The target was S-protein homolog 7 from Arabidopsis thaliana. Its site, approached here by an antibody Fv, was a face of strands bearing aromatic and aliphatic side chains, edged by largely polar loops.

Target sequence: SKLFPKNQLYFRNSFNRNYDILTVHCKSDKDDLGIHTVARSYVYFFKFGDSIFGDTEIVCTLNHGVSATKYKVTFTAYKESRFVIRFGAIKIWEARDDGIYLTDEDHDAVKMYGW

Starting Fv: VH: EVQLVESGGGLVQPGGSLRLSCAASGFTSDIRSMNWVRQAPGKGLEWVGEIFRLYRSVTTHYAESVKGRFTISRDDSKNSLYLQMNSLKTEDTAVYYCARTEFEETDTQIRDLGFDPWGQGTTVTVSS VL: DIVMTQTPLSLSVTPGQPASISCKSSQSLLLSNGITYLNWVLQKPGQSPQRLIYEASNRGSGVPDRFSGSGSGTDFTLKISRVEAEDVGVYYCMQDLGGPTFGQGTKLEIK

Here is the predicted structure of the unmutated complex.
Amino acid sequence: SKLFPKNQLYFRNSFNRNYDILTVHCKSDKDDLGIHTVARSYVYFFKFGDSIFGDTEIVCTLNHGVSATKYKVTFTAYKESRFVIRFGAIKIWEARDDGIYLTDEDHDAVKMYGW
Amino acid sequence: EVQLVESGGGLVQPGGSLRLSCAASGFTSDIRSMNWVRQAPGKGLEWVGEIFRLYRSVTTHYAESVKGRFTISRDDSKNSLYLQMNSLKTEDTAVYYCARTEFEETDTQIRDLGFDPWGQGTTVTVSS
Amino acid sequence: DIVMTQTPLSLSVTPGQPASISCKSSQSLLLSNGITYLNWVLQKPGQSPQRLIYEASNRGSGVPDRFSGSGSGTDFTLKISRVEAEDVGVYYCMQDLGGPTFGQGTKLEIK
Repeated sequence: SKLFPKNQLYFRNSFNRNYDILTVHCKSDKDDLGIHTVARSYVYFFKFGDSIFGDTEIVCTLNHGVSATKYKVTFTAYKESRFVIRFGAIKIWEARDDGIYLTDEDHDAVKMYGW
Repeated sequence: EVQLVESGGGLVQPGGSLRLSCAASGFTSDIRSMNWVRQAPGKGLEWVGEIFRLYRSVTTHYAESVKGRFTISRDDSKNSLYLQMNSLKTEDTAVYYCARTEFEETDTQIRDLGFDPWGQGTTVTVSS
Repeated sequence: DIVMTQTPLSLSVTPGQPASISCKSSQSLLLSNGITYLNWVLQKPGQSPQRLIYEASNRGSGVPDRFSGSGSGTDFTLKISRVEAEDVGVYYCMQDLGGPTFGQGTKLEIK
């Protein structure tokens, strides 16, 4: 909202292979954000506010691969903390050849998931 | 208006090293994509690599012809981009340009508007 | 890598006449997000390259409206409706769907 900074989730295609397109599909319990394709070195992102009930959760499915090789991972990309008050989280999910990495305001990139 | 000025070119022997700089003046932003592009004498343009910063996330990509030998870095406090060139070969002889990827943020995308501006270039000659 | 092929490689045009340059990519540059990752760049004699067109058909800031880009998928065209003396130079198409690659360039000269 205007009174509180919104959270921001970024999804970046960091594959080394030139033709490996990243597909991102995120959902909350109320909204389906649709399917978005991200070319190498490009970014998809969106902003959102936390629920007044403290239960905001965004689950995302990332797909990639060329020709006969396909990869798909579903994970919780954002979950509102009930124990930590924070205004405007920034989370950067980065798809690399060897996995899915997370960077935020306080931490350098960490591999969170494999493919 | 953003302006880019390259420096650091010169004559170097094969196997040597050289560091190019690209100084930016004018606009800065939280998201910045910068490129190195080179042009061998009498030849066309060849992309060398990019560096992209999104908050704490910094990533680089390189053309296969330079991967492992060239390193792109940035110093945001000086609005500067660097190209460290190691193990130089005669085929690396070229004018080296830096170029900003201009972007436009929509509600869901950071759109690439192509390379604008370009610097005036700095010449690297790799010769015995 | 995506190979970009330009035709013709050289073009000689009488001032005031139209010019057309073709660019073909080895793979489609149109992604399902609706974006076509094709750019045109001009390098005037003795100068640095400069942006002309991005996303196949959008003129960069300050680019005269006599320049237009069109095309889809793998076949692209840059048109100059009325060539002027200042348009002399080498025109490159460039894809940026993956790591950028350029066409060979088309040299435009005035007759």

Structures were modelled, and whether a mutation strengthened, weakened or preserved binding was computed rather than measured. Numbering is sequential along each chain; binder residues are marked VH or VL, and unmarked residues belong to the target. Each round started from the parent, the best design so far.

In round 1, VH T59Y lost to the parent on predicted affinity. This CDR-H2 threonine had only grazed the target, whereas tyrosine lay against Ser14, Glu94 and Arg96 and hydrogen-bonded to Asn16 and the Ser14 backbone. However, VH His61, VH Thr108 and VH Asp112 each lost packing, suggesting that the ring fitted at the expense of the wider interface.

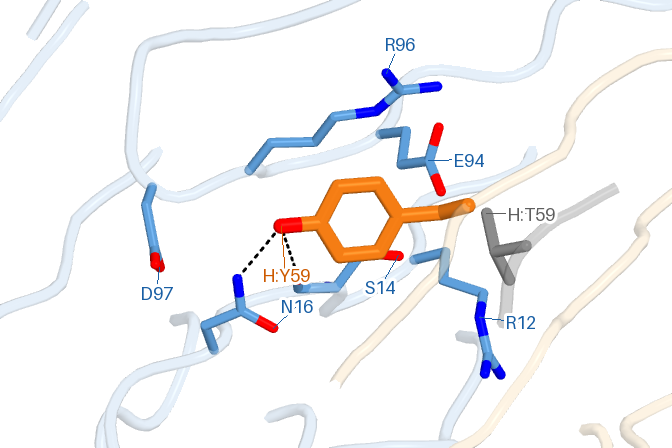
VH T59Y is shown near Ser14, Asn16, Glu94 and Arg96, with the old side chain gray, the new one orange and target residues blue. Throughout, dashed lines are the polar contacts of just the one model drawn; the text goes by what most predictions agree on, which may be fewer bonds.

Benchmarked against the parent, round 2's VH R56N/S57L with VL S32Y ranked lower for predicted binding. In CDR-H2, VH Asn56 exchanged the Asp108 salt bridge for hydrogen bonds to the target backbone, while VH Leu57 traded Ile92 and Thr103 for Arg12 and Glu94. In CDR-L1, VL Tyr32 gave up serine's hydrogen bond to Thr37. Any of these losses could have contributed.

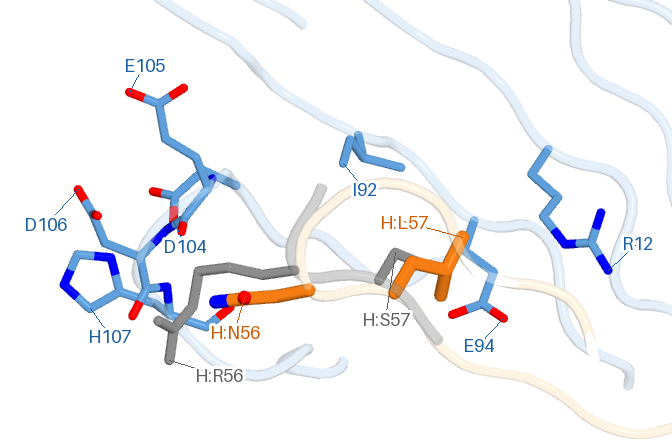
VH R56N/S57L is shown with Arg12, Ile92, Glu94 and Asp104 through His107.

Had round 3's VH L54W/R56V been adopted, it would have roughly matched the parent as a predicted binder. VH Trp54 kept leucine's contacts with Tyr10, Val43 and Ile92 and added Arg12. VH Val56 rested on Thr103, without arginine's hold on the acidic loop from Glu105 to Asp108. A gain may have offset a loss, and the parent stayed.

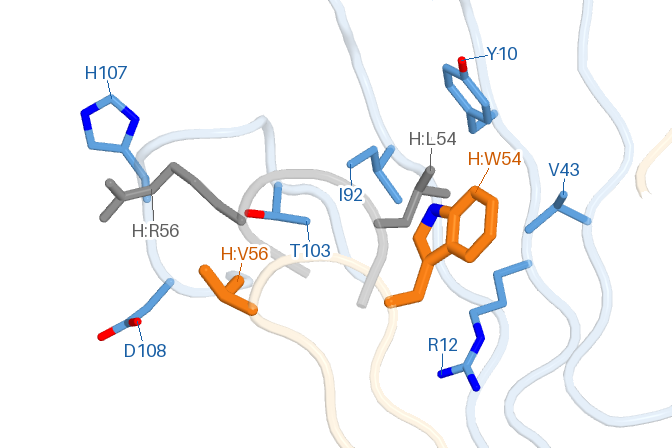
VH L54W/R56V is shown among Tyr10, Arg12, Ile92, Thr103 and Asp108.

Introduced in round 4, VH Q109E was a slight improvement for predicted binding and was carried forward. Both side chains at this CDR-H3 position merely brushed the strand around Val43 and Phe45, and VL Gly99 lost its backbone hydrogen bond to Asn18. The contacts did not explain the gain.

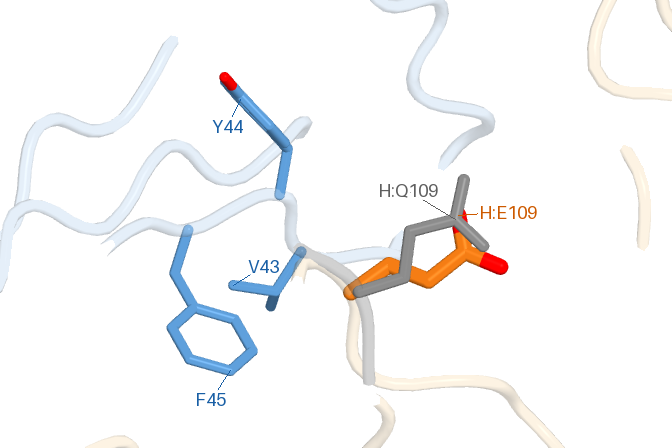
VH Q109E is shown beside Val43, Tyr44 and Phe45.

Under VH S57Y/E109R/D112L, in round 5, predicted binding was far worse than the parent's. VH Tyr57 added hydrogen bonds to Arg12 and Ser14, while neighbouring VH Leu54 left Val43. In CDR-H3, VH Arg109 reversed a charge but stayed peripheral, and VH Leu112 kept its packing against Tyr42 but lost the backbone hydrogen bond to it. Crowding, altered charge and lost polar pairing were all plausible causes.

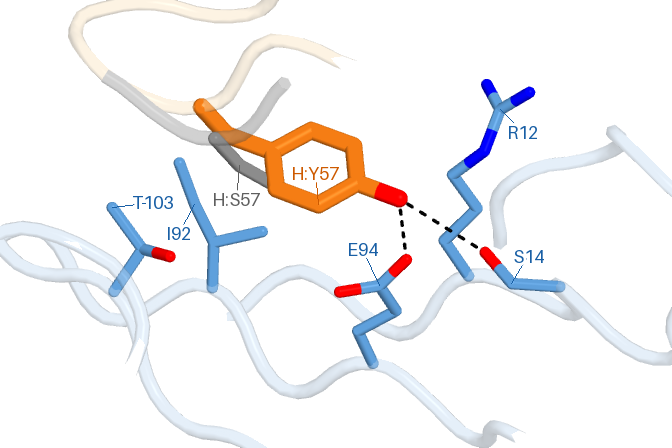
VH S57Y is shown with Arg12, Ser14, Ile92, Glu94 and Thr103.

Versus the parent, round 6's VL A56G/G99I was predicted to be a slightly stronger binder, and both mutations were kept. VL position 56, in CDR-L2, had no lasting target contact before or after. In CDR-L3, VL Ile99 settled against Arg40, which glycine had hardly reached, and restored the backbone hydrogen bond to Asn18. Neither mutation was tested alone.

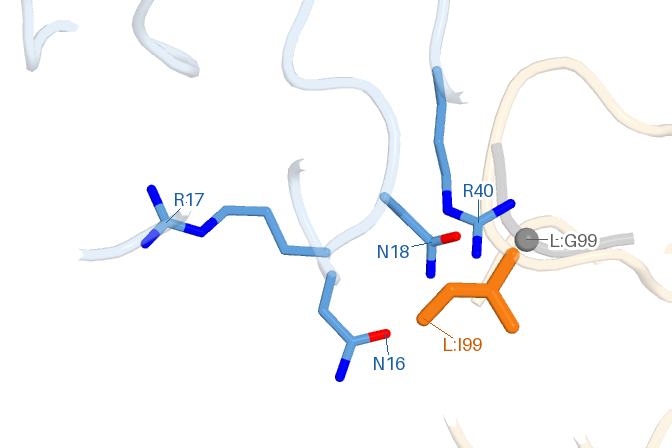
VL G99I is shown near Asn16, Arg17, Asn18 and Arg40.

In round 7, VH D107E tied with the parent on computed affinity and was not kept. Either acid at this CDR-H3 position only skimmed Phe45, so the extra methylene apparently found nothing to engage.

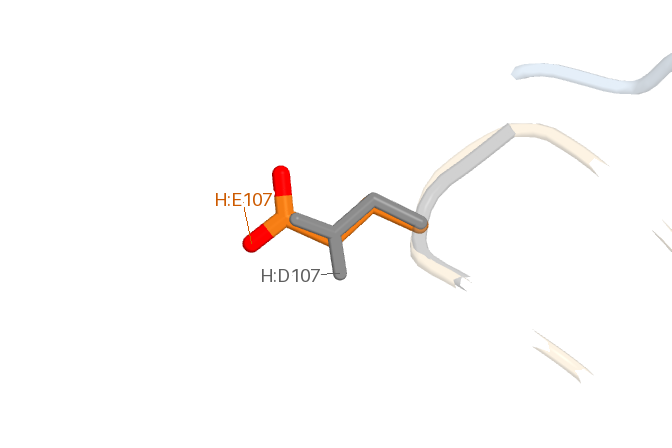
VH D107E is shown with no target residue close enough to draw.

Measured by predicted binding, round 8's VH Y55G ranked below the parent. The CDR-H2 tyrosine had covered Tyr10, Ile90 and Ile92 and hydrogen-bonded to Tyr10. Glycine left only glancing contacts, and VH Ser57 also came away from Ile92 and Thr103. The ring probably both buried this hydrophobic patch and steadied its own loop.

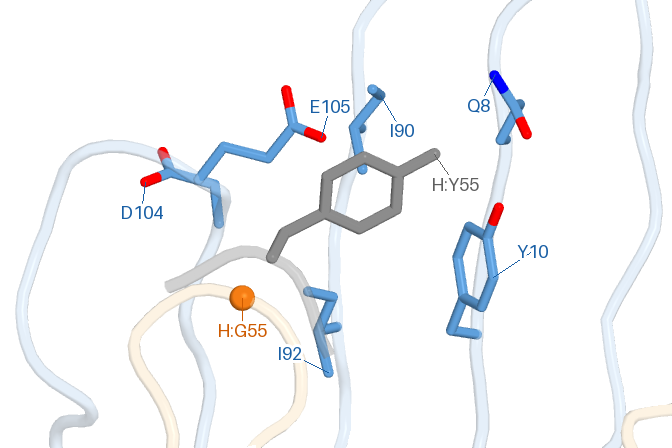
VH Y55G is shown with Tyr10, Ile90, Ile92 and Glu105.

With round 9's VH S57A/D107E in place, the parent was slightly outperformed as a predicted binder, and the variant replaced it. VH Ala57 kept serine's packing against Ile92 and Thr103 without its hydrogen bond to Glu94, while VH Glu107 remained marginal. Because VH D107E alone had been neutral, alanine was the likelier contributor, perhaps because a small nonpolar group suited the space beside Ile92.

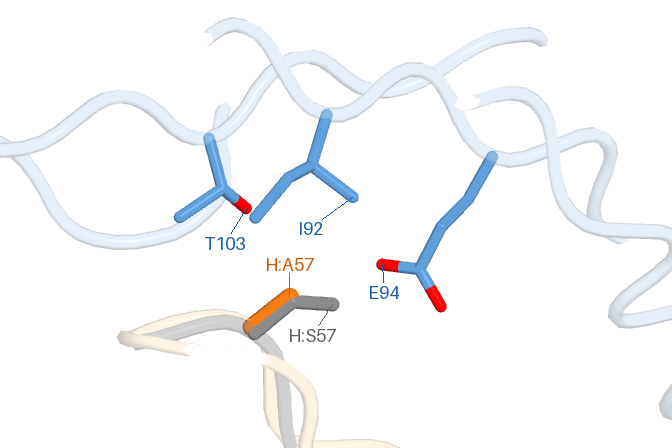
VH S57A is shown beside Ile92, Glu94 and Thr103.

Introduced in round 10, VH E107D with VL I99G was a neutral change for predicted binding, and the parent stood. VH Asp107 still only grazed Phe45. VL Gly99 lost isoleucine's packing against Asn16, Arg17, Asn18 and Arg40 but kept the backbone bond to Asn18, while VL Asp1 and VL Ile2 gained backbone hydrogen bonds to Tyr19. The side chain of VL Ile99 therefore seemed dispensable here.

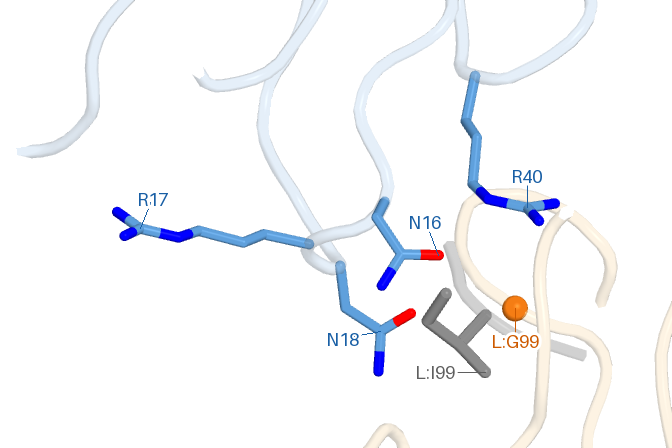
VL I99G is shown near Asn16, Arg17, Asn18 and Arg40.

Under round 11's VH R56Y with VL S32H/L97Q, modelled binding was worse than the parent's. VH Tyr56 lay toward Ile90, Ile92 and Thr103 and could not replace the Asp108 salt bridge. VL His32 and, in CDR-L3, VL Gln97 made firmer contact with Thr37 and Ile21 respectively, but VL Asp1 lost Asn18 and VL Gln27 lost Tyr19. The cost could have arisen on either chain.

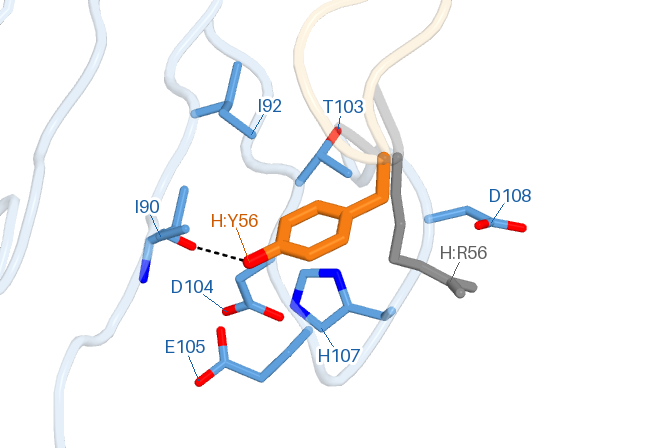
VH R56Y is shown among Ile90, Ile92, Thr103, Glu105 and Asp108.

Versus the parent, round 12's VH T108Y was predicted to be an equally good binder and was not adopted. Tyrosine lost threonine's packing against Tyr44 but preserved the main-chain hydrogen bond between CDR-H3 and Phe45. Backbone pairing may have mattered more here than side-chain packing.

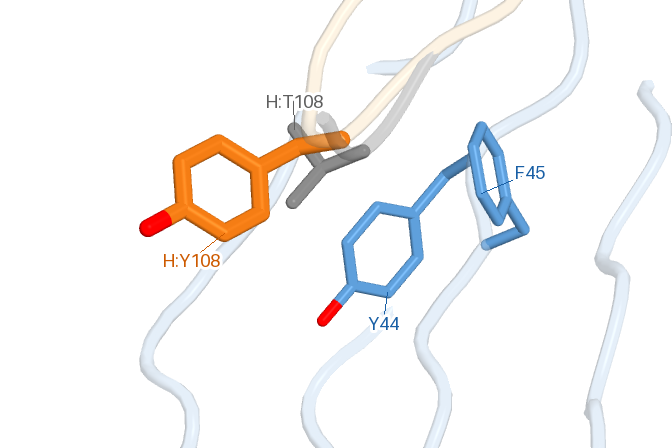
VH T108Y is shown beside Tyr44 and Phe45.

In round 13, VH T106I/T108W probably lost to the parent on predicted affinity. VH Ile106 gave up a faint contact with Phe45. VH Trp108 retained Tyr44 and the Phe45 backbone bond, and added packing and a hydrogen bond with His36. Losses elsewhere, including VH Arg111 against Tyr42, may have outweighed these additions, and the parent remained.

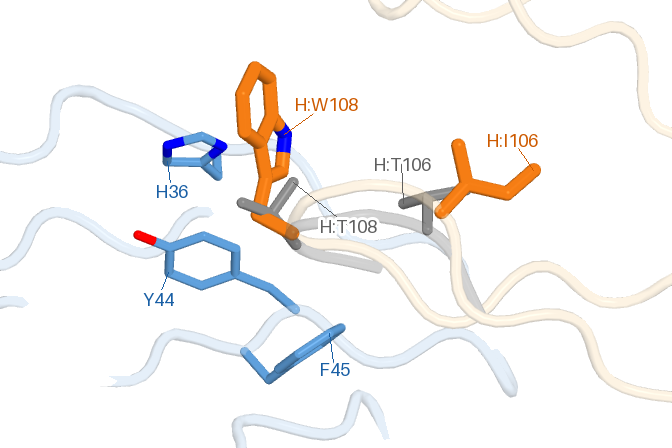
VH T106I/T108W is shown with His36, Tyr44 and Phe45.

Benchmarked against the parent, round 14's VH E102Y with VL G60A/D96N ranked higher for predicted binding and was carried forward. VH position 102, in CDR-H3, and VL position 60, in CDR-L2, had no stable target contact in either form. In CDR-L3, VL Asn96 brushed Tyr42 as well as Arg40, while adjacent VL Leu97 gained packing against Ile21 and a main-chain hydrogen bond with Arg40. Contacts with Asn18 were lost. Removing two negative charges may have let the loops settle differently, but no single mutation could be credited.

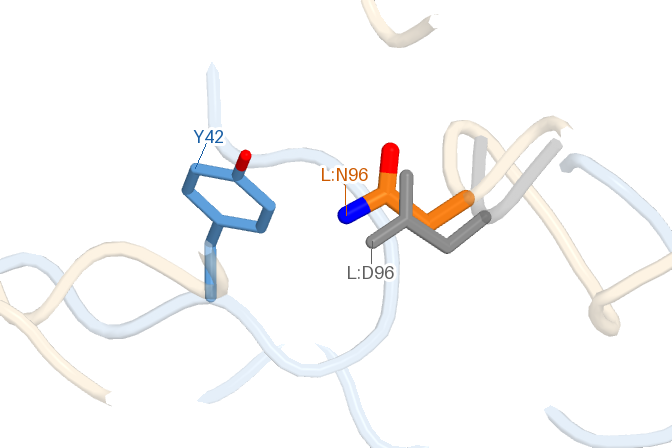
VL D96N is shown near Tyr42.

Had round 15's VH R56D with VL G98W gone ahead, the parent would have been the better predicted binder. In CDR-L3, VL Trp98 spread over Phe15, Asn16, Asn18, Tyr19 and Arg40, where glycine had made little contact, but VL Gln27 and VL Leu97 lost packing. VH Asp56 forfeited the Asp108 salt bridge and placed a negative charge near the acidic loop. Repulsion, crowding or both could have been responsible.

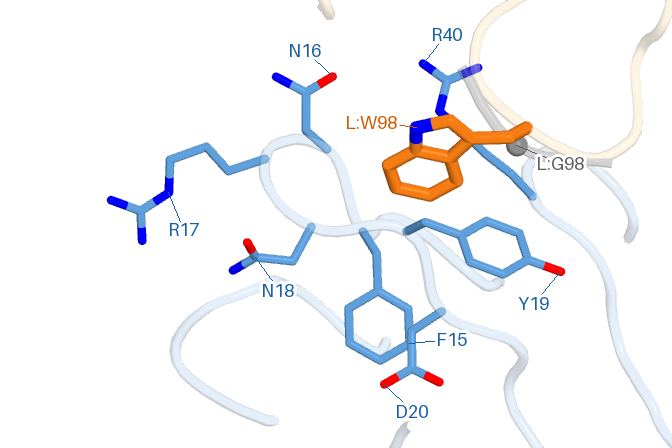
VL G98W is shown among Phe15, Asn16, Asn18, Tyr19 and Arg40.

The best design overall came from round 14. It carried VH S57A/E102Y/D107E/Q109E and VL A56G/G60A/D96N/G99I, was predicted to bind far better than the starting Fv, and had a confidently modelled interface.

Final Fv: VH: EVQLVESGGGLVQPGGSLRLSCAASGFTSDIRSMNWVRQAPGKGLEWVGEIFRLYRAVTTHYAESVKGRFTISRDDSKNSLYLQMNSLKTEDTAVYYCARTYFEETETEIRDLGFDPWGQGTTVTVSS VL: DIVMTQTPLSLSVTPGQPASISCKSSQSLLLSNGITYLNWVLQKPGQSPQRLIYEGSNRASGVPDRFSGSGSGTDFTLKISRVEAEDVGVYYCMQNLGIPTFGQGTKLEIK

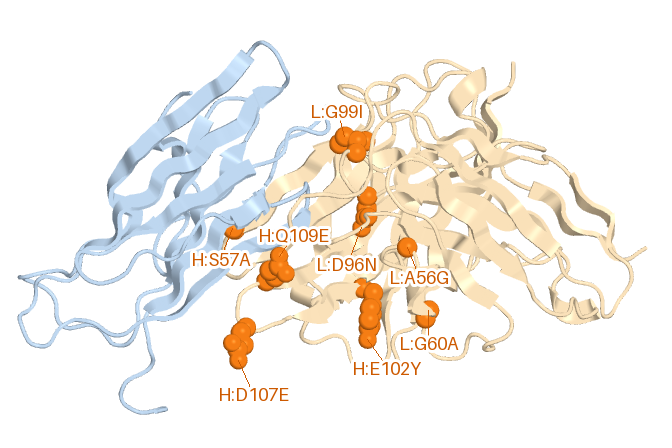
The whole final complex is shown with the target pale blue, the binder pale orange and side chains that differ from the start as orange spheres.

Taken together, the predictions favored a CDR-H2 with an aromatic ring at VH 55 over Tyr10, Ile90 and Ile92, a hydrophobic side chain at VH 54, and a small one at VH 57. Arginine at VH 56 appeared to suit the acidic loop: three of four variants replacing it fared worse and one tied, although all carried other mutations.

The modelled interface also rested on VH Glu50 pairing with Arg12 and Arg40, and on VH Ile110 covering Tyr10, Val43 and Phe45, though neither was varied. Main-chain hydrogen bonds joined VH Thr108 to Phe45, VH Ile110 to Val43 and VL Leu97 to Arg40. Either acid was tolerated at VH 107, and glycine or isoleucine at VL 99.

The predictions disfavored removing the VH 55 ring, adding one at VH 59, and combinations that placed bulk at VH 57 or VL 98 or an acid at VH 56. Large side chains often gained local contacts while others disappeared, so the favored designs kept the hydrophobic cover, charge pairing and backbone bonds and made their changes around them.